Mutating a minibinder against a Thermococcus HEPN domain protein

The starting design was a helical minibinder of 68 residues, with its second and third helices laid against a HEPN domain-containing protein from Thermococcus.

Target sequence: MEVAKYSLWDMLDSLKGAEDRNDPSSGYLYHLALSRALEVYSKFLGVEIPPASKVCHLFGDKGFRKAYMFGEFPDREFVGLFLNALERSKAENLERVITHIFKRMGGFNINGWRLRTKALDSL

Starting design: MTKEEKAEAYAEELAEEAINELEATGDFSDDAKTRQGIKAYQKIAKKFGKDSSATFLAFKEFMPLLLN

Co-folded model of the target and the binder:
């Protein structure tokens, strides 16, 4: 869990730098990180990650969202933030997504950035 | 074809092109794949618009095909 948080934050930091420089990699980094955030948060919540084809329908069709699982996603605020990030590919919108899921996942301390390793599936 | 079907078909086309280029060079490093990913994203965004759900769909379909 903490490893995933640090990885996402590192991707966000790299994206901010790339966006500030107007680097051609910024769009690539944005979409890679947005997809990863959905995967990490879905796994944390114990829900199925929506298939990519269904994600596309959910963003463009409110009736489809009502009928499909994404409307039952246990965090409605996340759904709103995610859809906004999809329609406005700017680092600030991805940061809102990532900051939200970190808060839900028990917070994040950037200043104490050292991995305290707990294997996700060990005990 | 629907916008979603066009995005999926385009992602498959781009993955084939990227794999063919990697095979032609013999370079399957993470850096080479990243360069192909950036190239593919730029094509996808040009075709569907960077703030489009079709771009998200196409790119999300593309990356696993590249990373096989």
């Amino acid at each position: 869990m903490e490893v995933a948080k640090y990885s996402l934050w590192d991707m966000l930091d790299s994206l901010k730098g790339a966006e500030d420089r107007n680097d051609p990699s910024s769009g690539y980094l944005y979409h890679l990180a947005l997809s990863r955030a959905l995967e990490v948060y879905s796994k944390f919540l114990g829900v199925e990650i929506p298939p990519a084809s269904k994600v596309c329908h959910l963003f463009g069709d409110k009736g489809f969202r009502k009928a499909y699982m994404f409307g039952e996603f246990p965090d409605r605020e996340f759904v709103g933030l995610f859809l906004n990030a999809l329609e406005r590919s700017k680092a600030e919108n991805l940061e809102r997504v990532i900051t939200h899921i970190f808060k839900r996942m028990g917070g994040f301390n950037i200043n104490g950035w050292r991995l305290r390793t707990k294997a996700l599936d060990s005990l | 074809m629907t916008k979603e079907e066009k995005a999926e078909a385009y992602a498959e086309e781009l993955a084939e092109e990227a794999i063919n280029e990697l095979e032609a060079t013999g370079d399957f490093s993470d850096d080479a794949k990243t360069r192909q990913g950036i190239k593919a994203y730029q094509k996808i965004a040009k075709k569907f618009g960077k703030d489009s759900s079709a771009t998200f769909l196409a790119f999300k379909e593309f990356m696993p095909l590249l990373l096989n």

The binder's second helix covered the target's S25, G27 and Y28. Its third ran along H31 and L32 and reached a hydrophobic pocket around L34, F82 and L86, while the loop between them met the target's S89. All structures and outcomes here were computed, with no experimental check. Each variant was made from the running best and compared with it; mutations always refer to the binder.

I38→W changed a second-helix residue that rested on the target's S25 and Y28. The variant came out far behind in the prediction and had no reliable placement. Tryptophan's double ring was probably too bulky here.

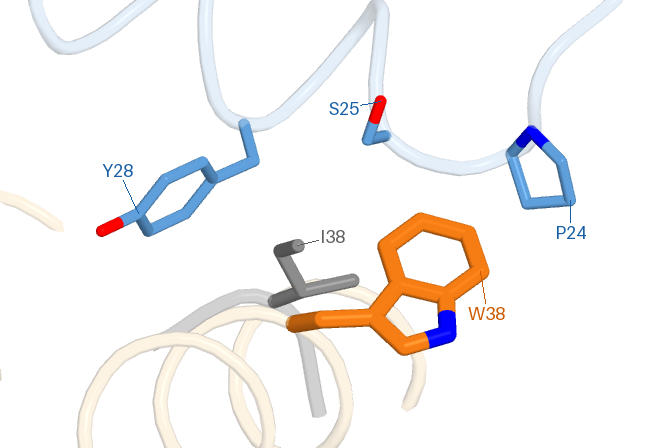
I38→W near target P24, S25 and Y28, with the old side chain gray, the new one orange and target residues blue. Dashes in these pictures mark polar contacts in a single prediction; the text follows the consensus of the predictions, so the two can differ.

Y41→R and F59→Y altered aromatics on the second and third helices. Both touched the target's Y28 and H31, with Y41 also covering G27 and F59 reaching L32. The modelled interface deteriorated sharply, leaving the binding position uncertain. Either the charge or the added hydroxyl could have disturbed this packing.

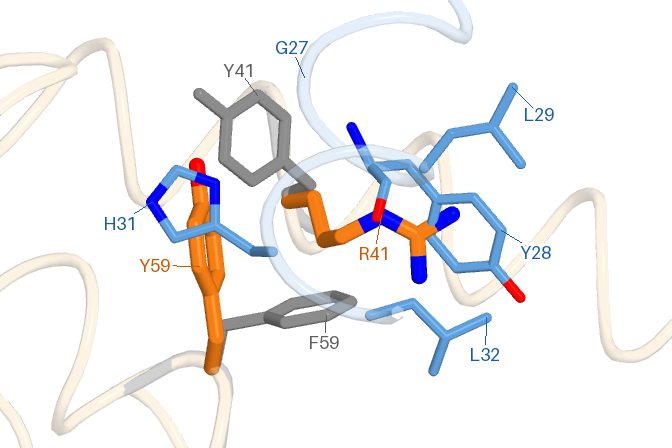
Y41→R and F59→Y, overlaid on the earlier pose, near target G27, Y28, H31 and L32.

F56→R replaced the third-helix ring seated among the target's H31, L34, S35, V55, F82 and L86. It was predicted to bind much more weakly, with no dependable pose. Burying a charge among mostly hydrophobic residues was the likely cost.

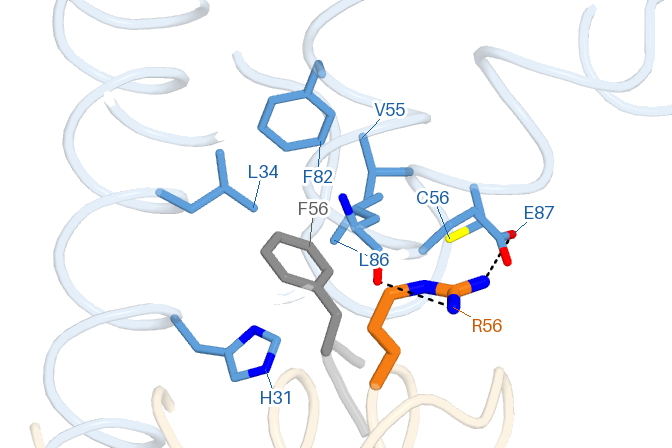
F56→R near target L34, V55, F82 and L86.

K50→Q changed a loop lysine hydrogen-bonded to the target's S89, while F59→N replaced the ring against Y28, H31 and L32. The pair scored below the running best and could not be placed confidently. A small polar asparagine might cover that patch poorly, though the mutations' effects could not be separated.

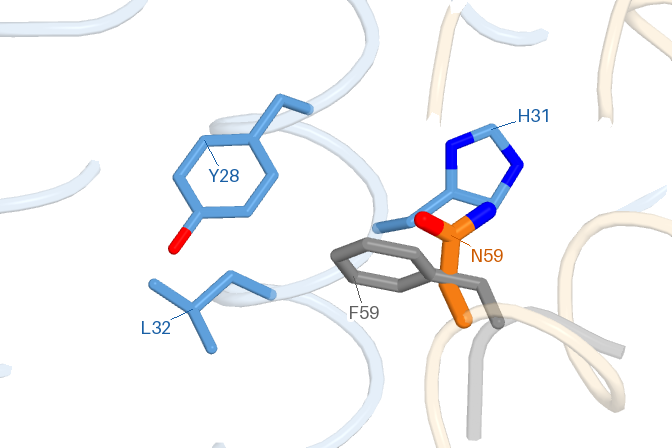
F59→N near target Y28, H31 and L32.

K6→E reversed a first-helix charge that had no lasting contact with the target. The prediction was essentially unchanged. Glutamate made no steady contact either, which probably explained the indifference.

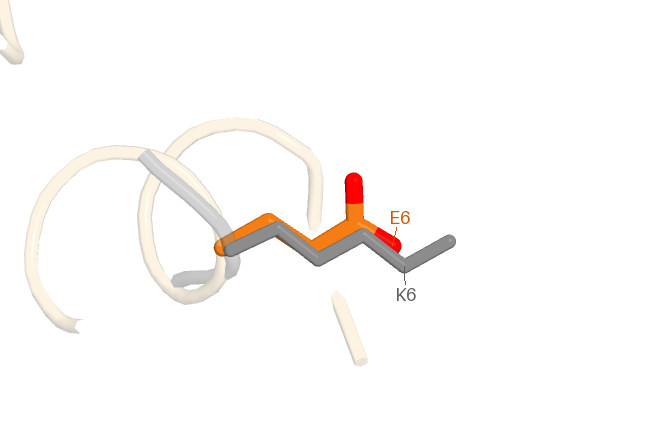
K6→E, with no target residue close enough to draw.

F56→L put an aliphatic side chain in place of the ring in the target's L34, F82 and L86 pocket. This was expected to hurt badly, and no trustworthy pose emerged. Hydrophobicity alone seemed insufficient; the pocket apparently needed a ring's size and flatness.

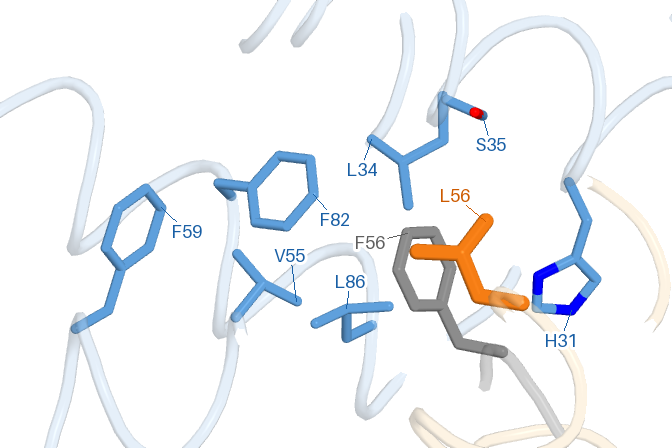
F56→L near target H31, L34, F82 and L86.

D51→E lengthened a loop residue that touched the target's E87 and hydrogen-bonded to S89, including its backbone. The variant came out behind in the prediction. Glutamate kept those contacts and added R88, but the binder's K50 lost its bond to S89, suggesting that the extra length shifted the loop.

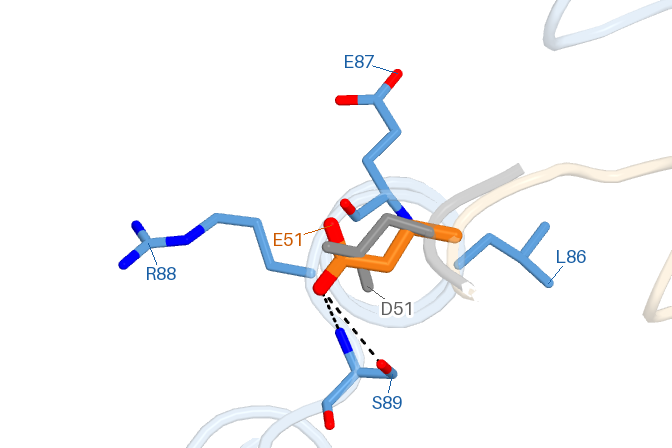
D51→E near target E87, R88 and S89.

I38→M exchanged the branched side chain on the target's S25 and Y28 for a flexible one. It scored about level with the running best. Methionine kept both contacts, although the binder's M63 left Y28. A similarly sized hydrophobic residue seemed an adequate substitute.

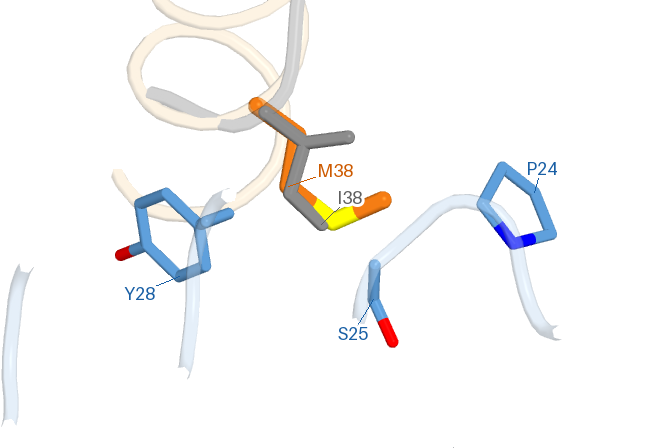
I38→M near target P24, S25 and Y28.

F56→Y added a hydroxyl to the ring in the target's hydrophobic pocket. The modelled interface improved, and this became the running best. Tyrosine held L34, S35, V55, F82 and L86 and traded H31 for A52, while the binder's K60 lost its salt bridge to the target's E39. The ring may have seated better in this setting, but no new hydrogen bond explained the gain.

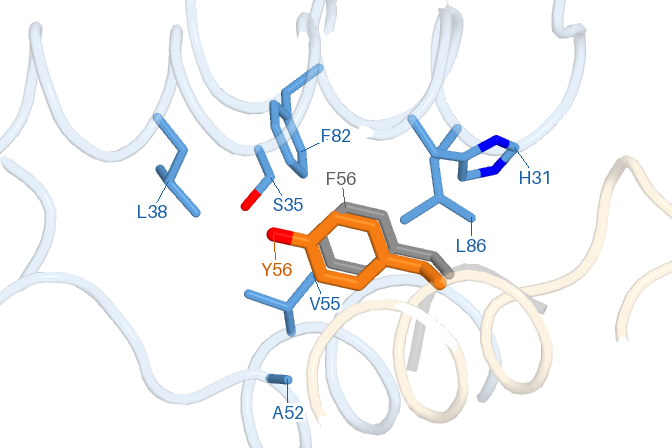
F56→Y near target H31, S35, A52, F82 and L86.

I38→M and Y41→F together changed the second-helix residues covering the target's S25, G27, Y28 and H31. The variant scored far below the running best. Both kept their partners, but elsewhere the binder shifted: it gained contacts, including a K50 backbone hydrogen bond to the target's H31, while Y56 lost L34 and M63 lost L32. Methionine had been tolerated earlier, so suspicion fell on the missing hydroxyl, though Y41→F was not tested alone.

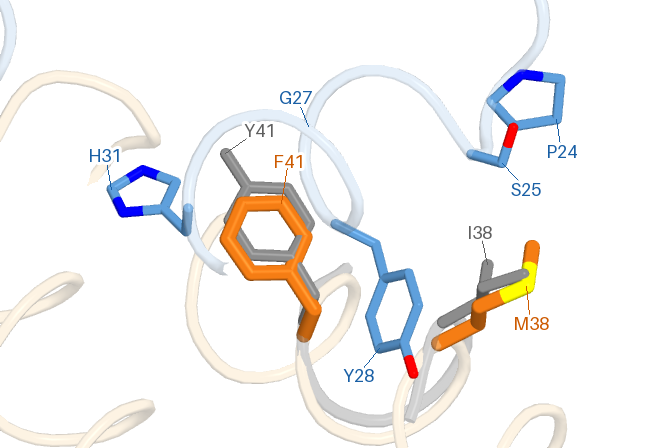
I38→M and Y41→F near target S25, G27, Y28 and H31.

E4→Y replaced a first-helix glutamate that only grazed the target's H57. Weaker binding was predicted. Tyrosine reached the target's C56, but the binder's K50 lost its hydrogen bond to S89, so the peripheral contact may have pulled the binder out of alignment.

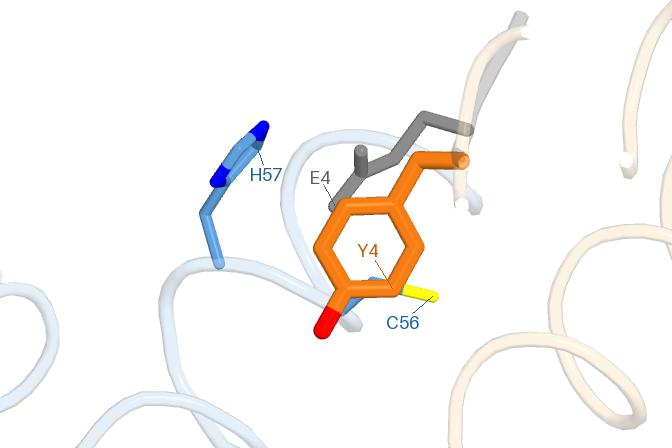
E4→Y near target C56 and H57.

K60→T and M63→Y altered the third helix, where K60 hydrogen-bonded to the target's S35 and touched A52, and M63 lay against Y28 and L32. The pair came out ahead in the prediction and was carried forward. T60 kept only A52, while Y63 retained both partners. Shedding a flexible charged side chain or gaining a broad ring could have helped; neither was isolated.

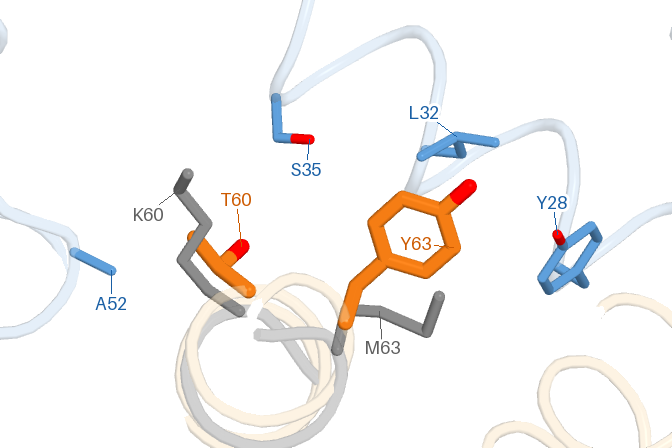
K60→T and M63→Y near target Y28, L32, S35 and A52.

S52→P changed the binder's loop just before the third helix, where serine merely brushed the target's L86. The modelled interface deteriorated severely and the pose became unreliable. Proline's rigid backbone may have distorted the turn into the helix.

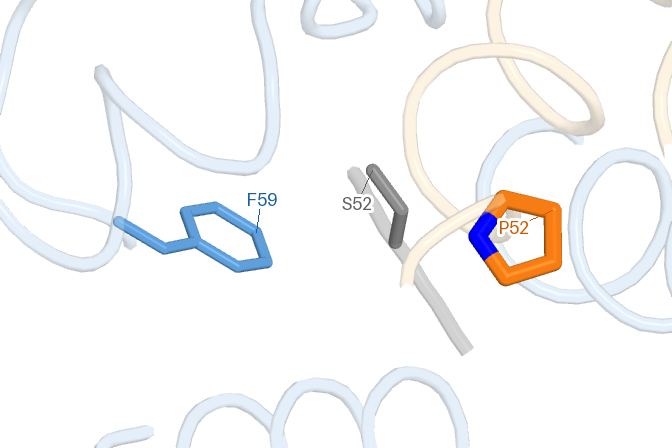
S52→P near the target's F59.

S52→Q gave that same lightly contacting position a longer polar side chain. It too fell far behind in the prediction, without a credible placement. Together, these results suggested that serine's small size or its role in shaping the turn mattered more than its direct contact.

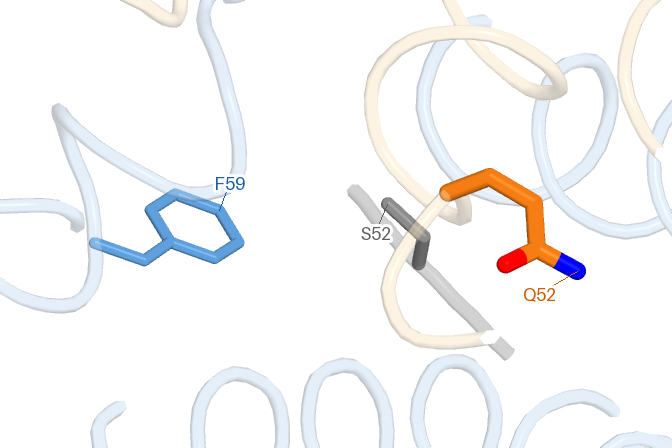
S52→Q near the target's F59.

D51→L replaced the aspartate bonded to the target's S89, and Y63→H changed the ring on Y28 and L32. Much weaker binding was predicted, with no settled pose. Leucine's side chain cannot hydrogen-bond, and histidine offers less hydrophobic surface, so either might have contributed.

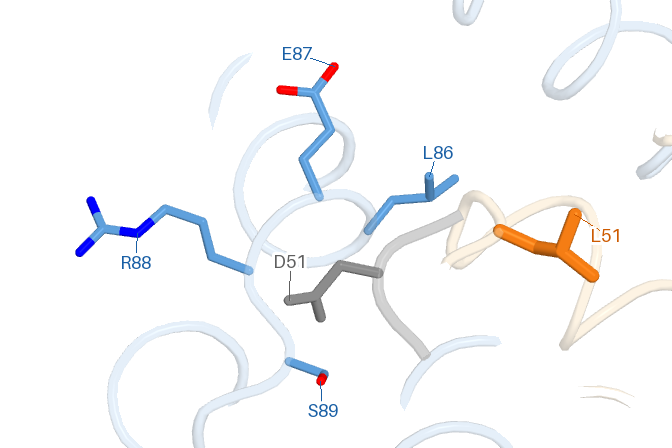
D51→L, overlaid on the earlier pose, near target E87, R88 and S89.

L57→S shortened a third-helix residue lying against the target's A52, S53 and C56. It scored well below the running best, by a large margin. Serine hardly reached A52 and S53. The binder's E4 and E8 met the target's S53, and its E5 formed a salt bridge with K54, but these apparently could not replace leucine's packing.

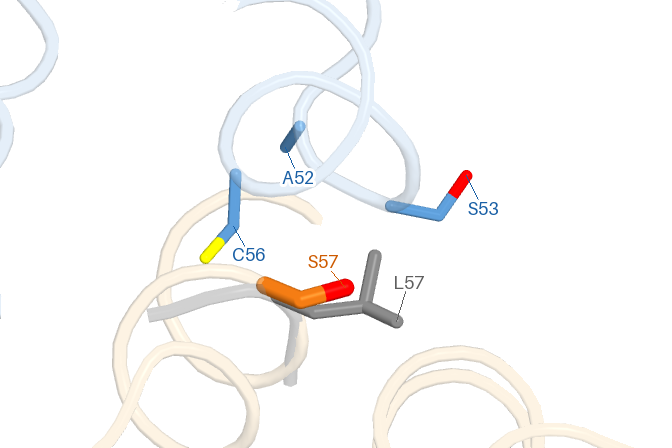
L57→S near target A52, S53 and C56.

F59→I exchanged the ring on the target's Y28, H31 and L32 for a branched aliphatic group. The variant was predicted to bind more tightly and became the running best. Isoleucine kept those partners; the binder's I38 gained the target's P24, while its T34 and Y63 left Y28. A smaller hydrophobic group perhaps let the helices settle more comfortably.

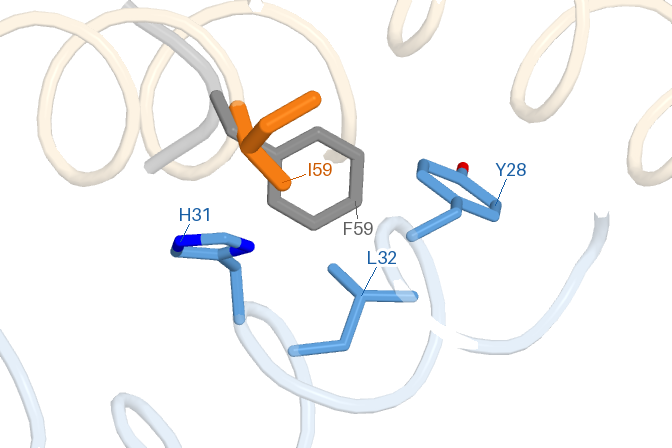
F59→I near target Y28, H31 and L32.

Y56→F removed the hydroxyl from the pocket ring, which now touched the target's H31, L34, S35, A52, F82 and L86. The prediction barely moved, and tyrosine was retained. Phenylalanine made the same contacts, suggesting that in this background the ring mattered and the hydroxyl was dispensable.

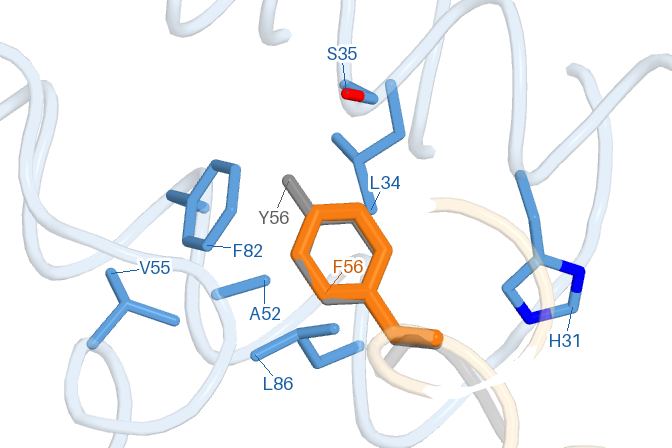
Y56→F near target H31, L34, F82 and L86.

Y41→V shrank the side chain spanning the target's G27, Y28 and H31. This was expected to hurt greatly. Valine no longer reached H31; the binder's T60 also lost A52, although its Y63 regained Y28. Tyrosine's reach, perhaps including its hydroxyl, seemed to steady the arrangement.

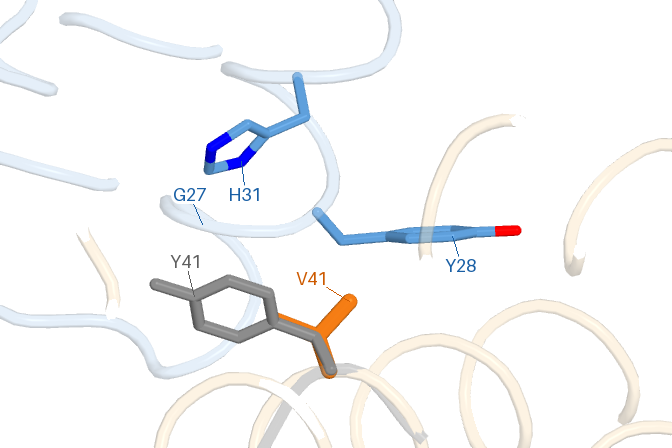
Y41→V near target G27, Y28 and H31.

The best design overall carried F56→Y, K60→T, M63→Y and F59→I. It came out far ahead of the start in the prediction, with a confidently modelled interface.

Final design: MTKEEKAEAYAEELAEEAINELEATGDFSDDAKTRQGIKAYQKIAKKFGKDSSATYLAITEFYPLLLN

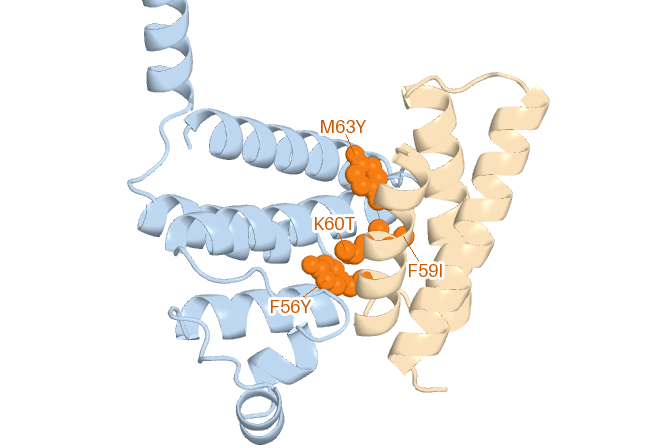
The final complex, with the target pale blue, the binder pale orange and the changed side chains as orange spheres.

Against this target, the predictions favor an aromatic ring, tyrosine or phenylalanine, at binder position 56 to fill the pocket around the target's L34, F82 and L86. They favor tyrosine at 41 across G27, Y28 and H31, isoleucine at 59 against Y28, H31 and L32, and leucine at 57 against A52 and S53. Position 38 suits a medium hydrophobic residue beside the target's S25. Threonine at 60 and tyrosine at 63 have support only as a pair. In the binder's loop, the predictions favor aspartate at 51, bonded to the target's S89, and serine at 52.

They argue against a charged or aliphatic residue at 56, tryptophan at 38, shortening 41 or 57, and longer or rigid residues at 51 and 52. Extra peripheral contacts were not enough to improve predicted binding when the central packing or the loop's hydrogen bonding suffered.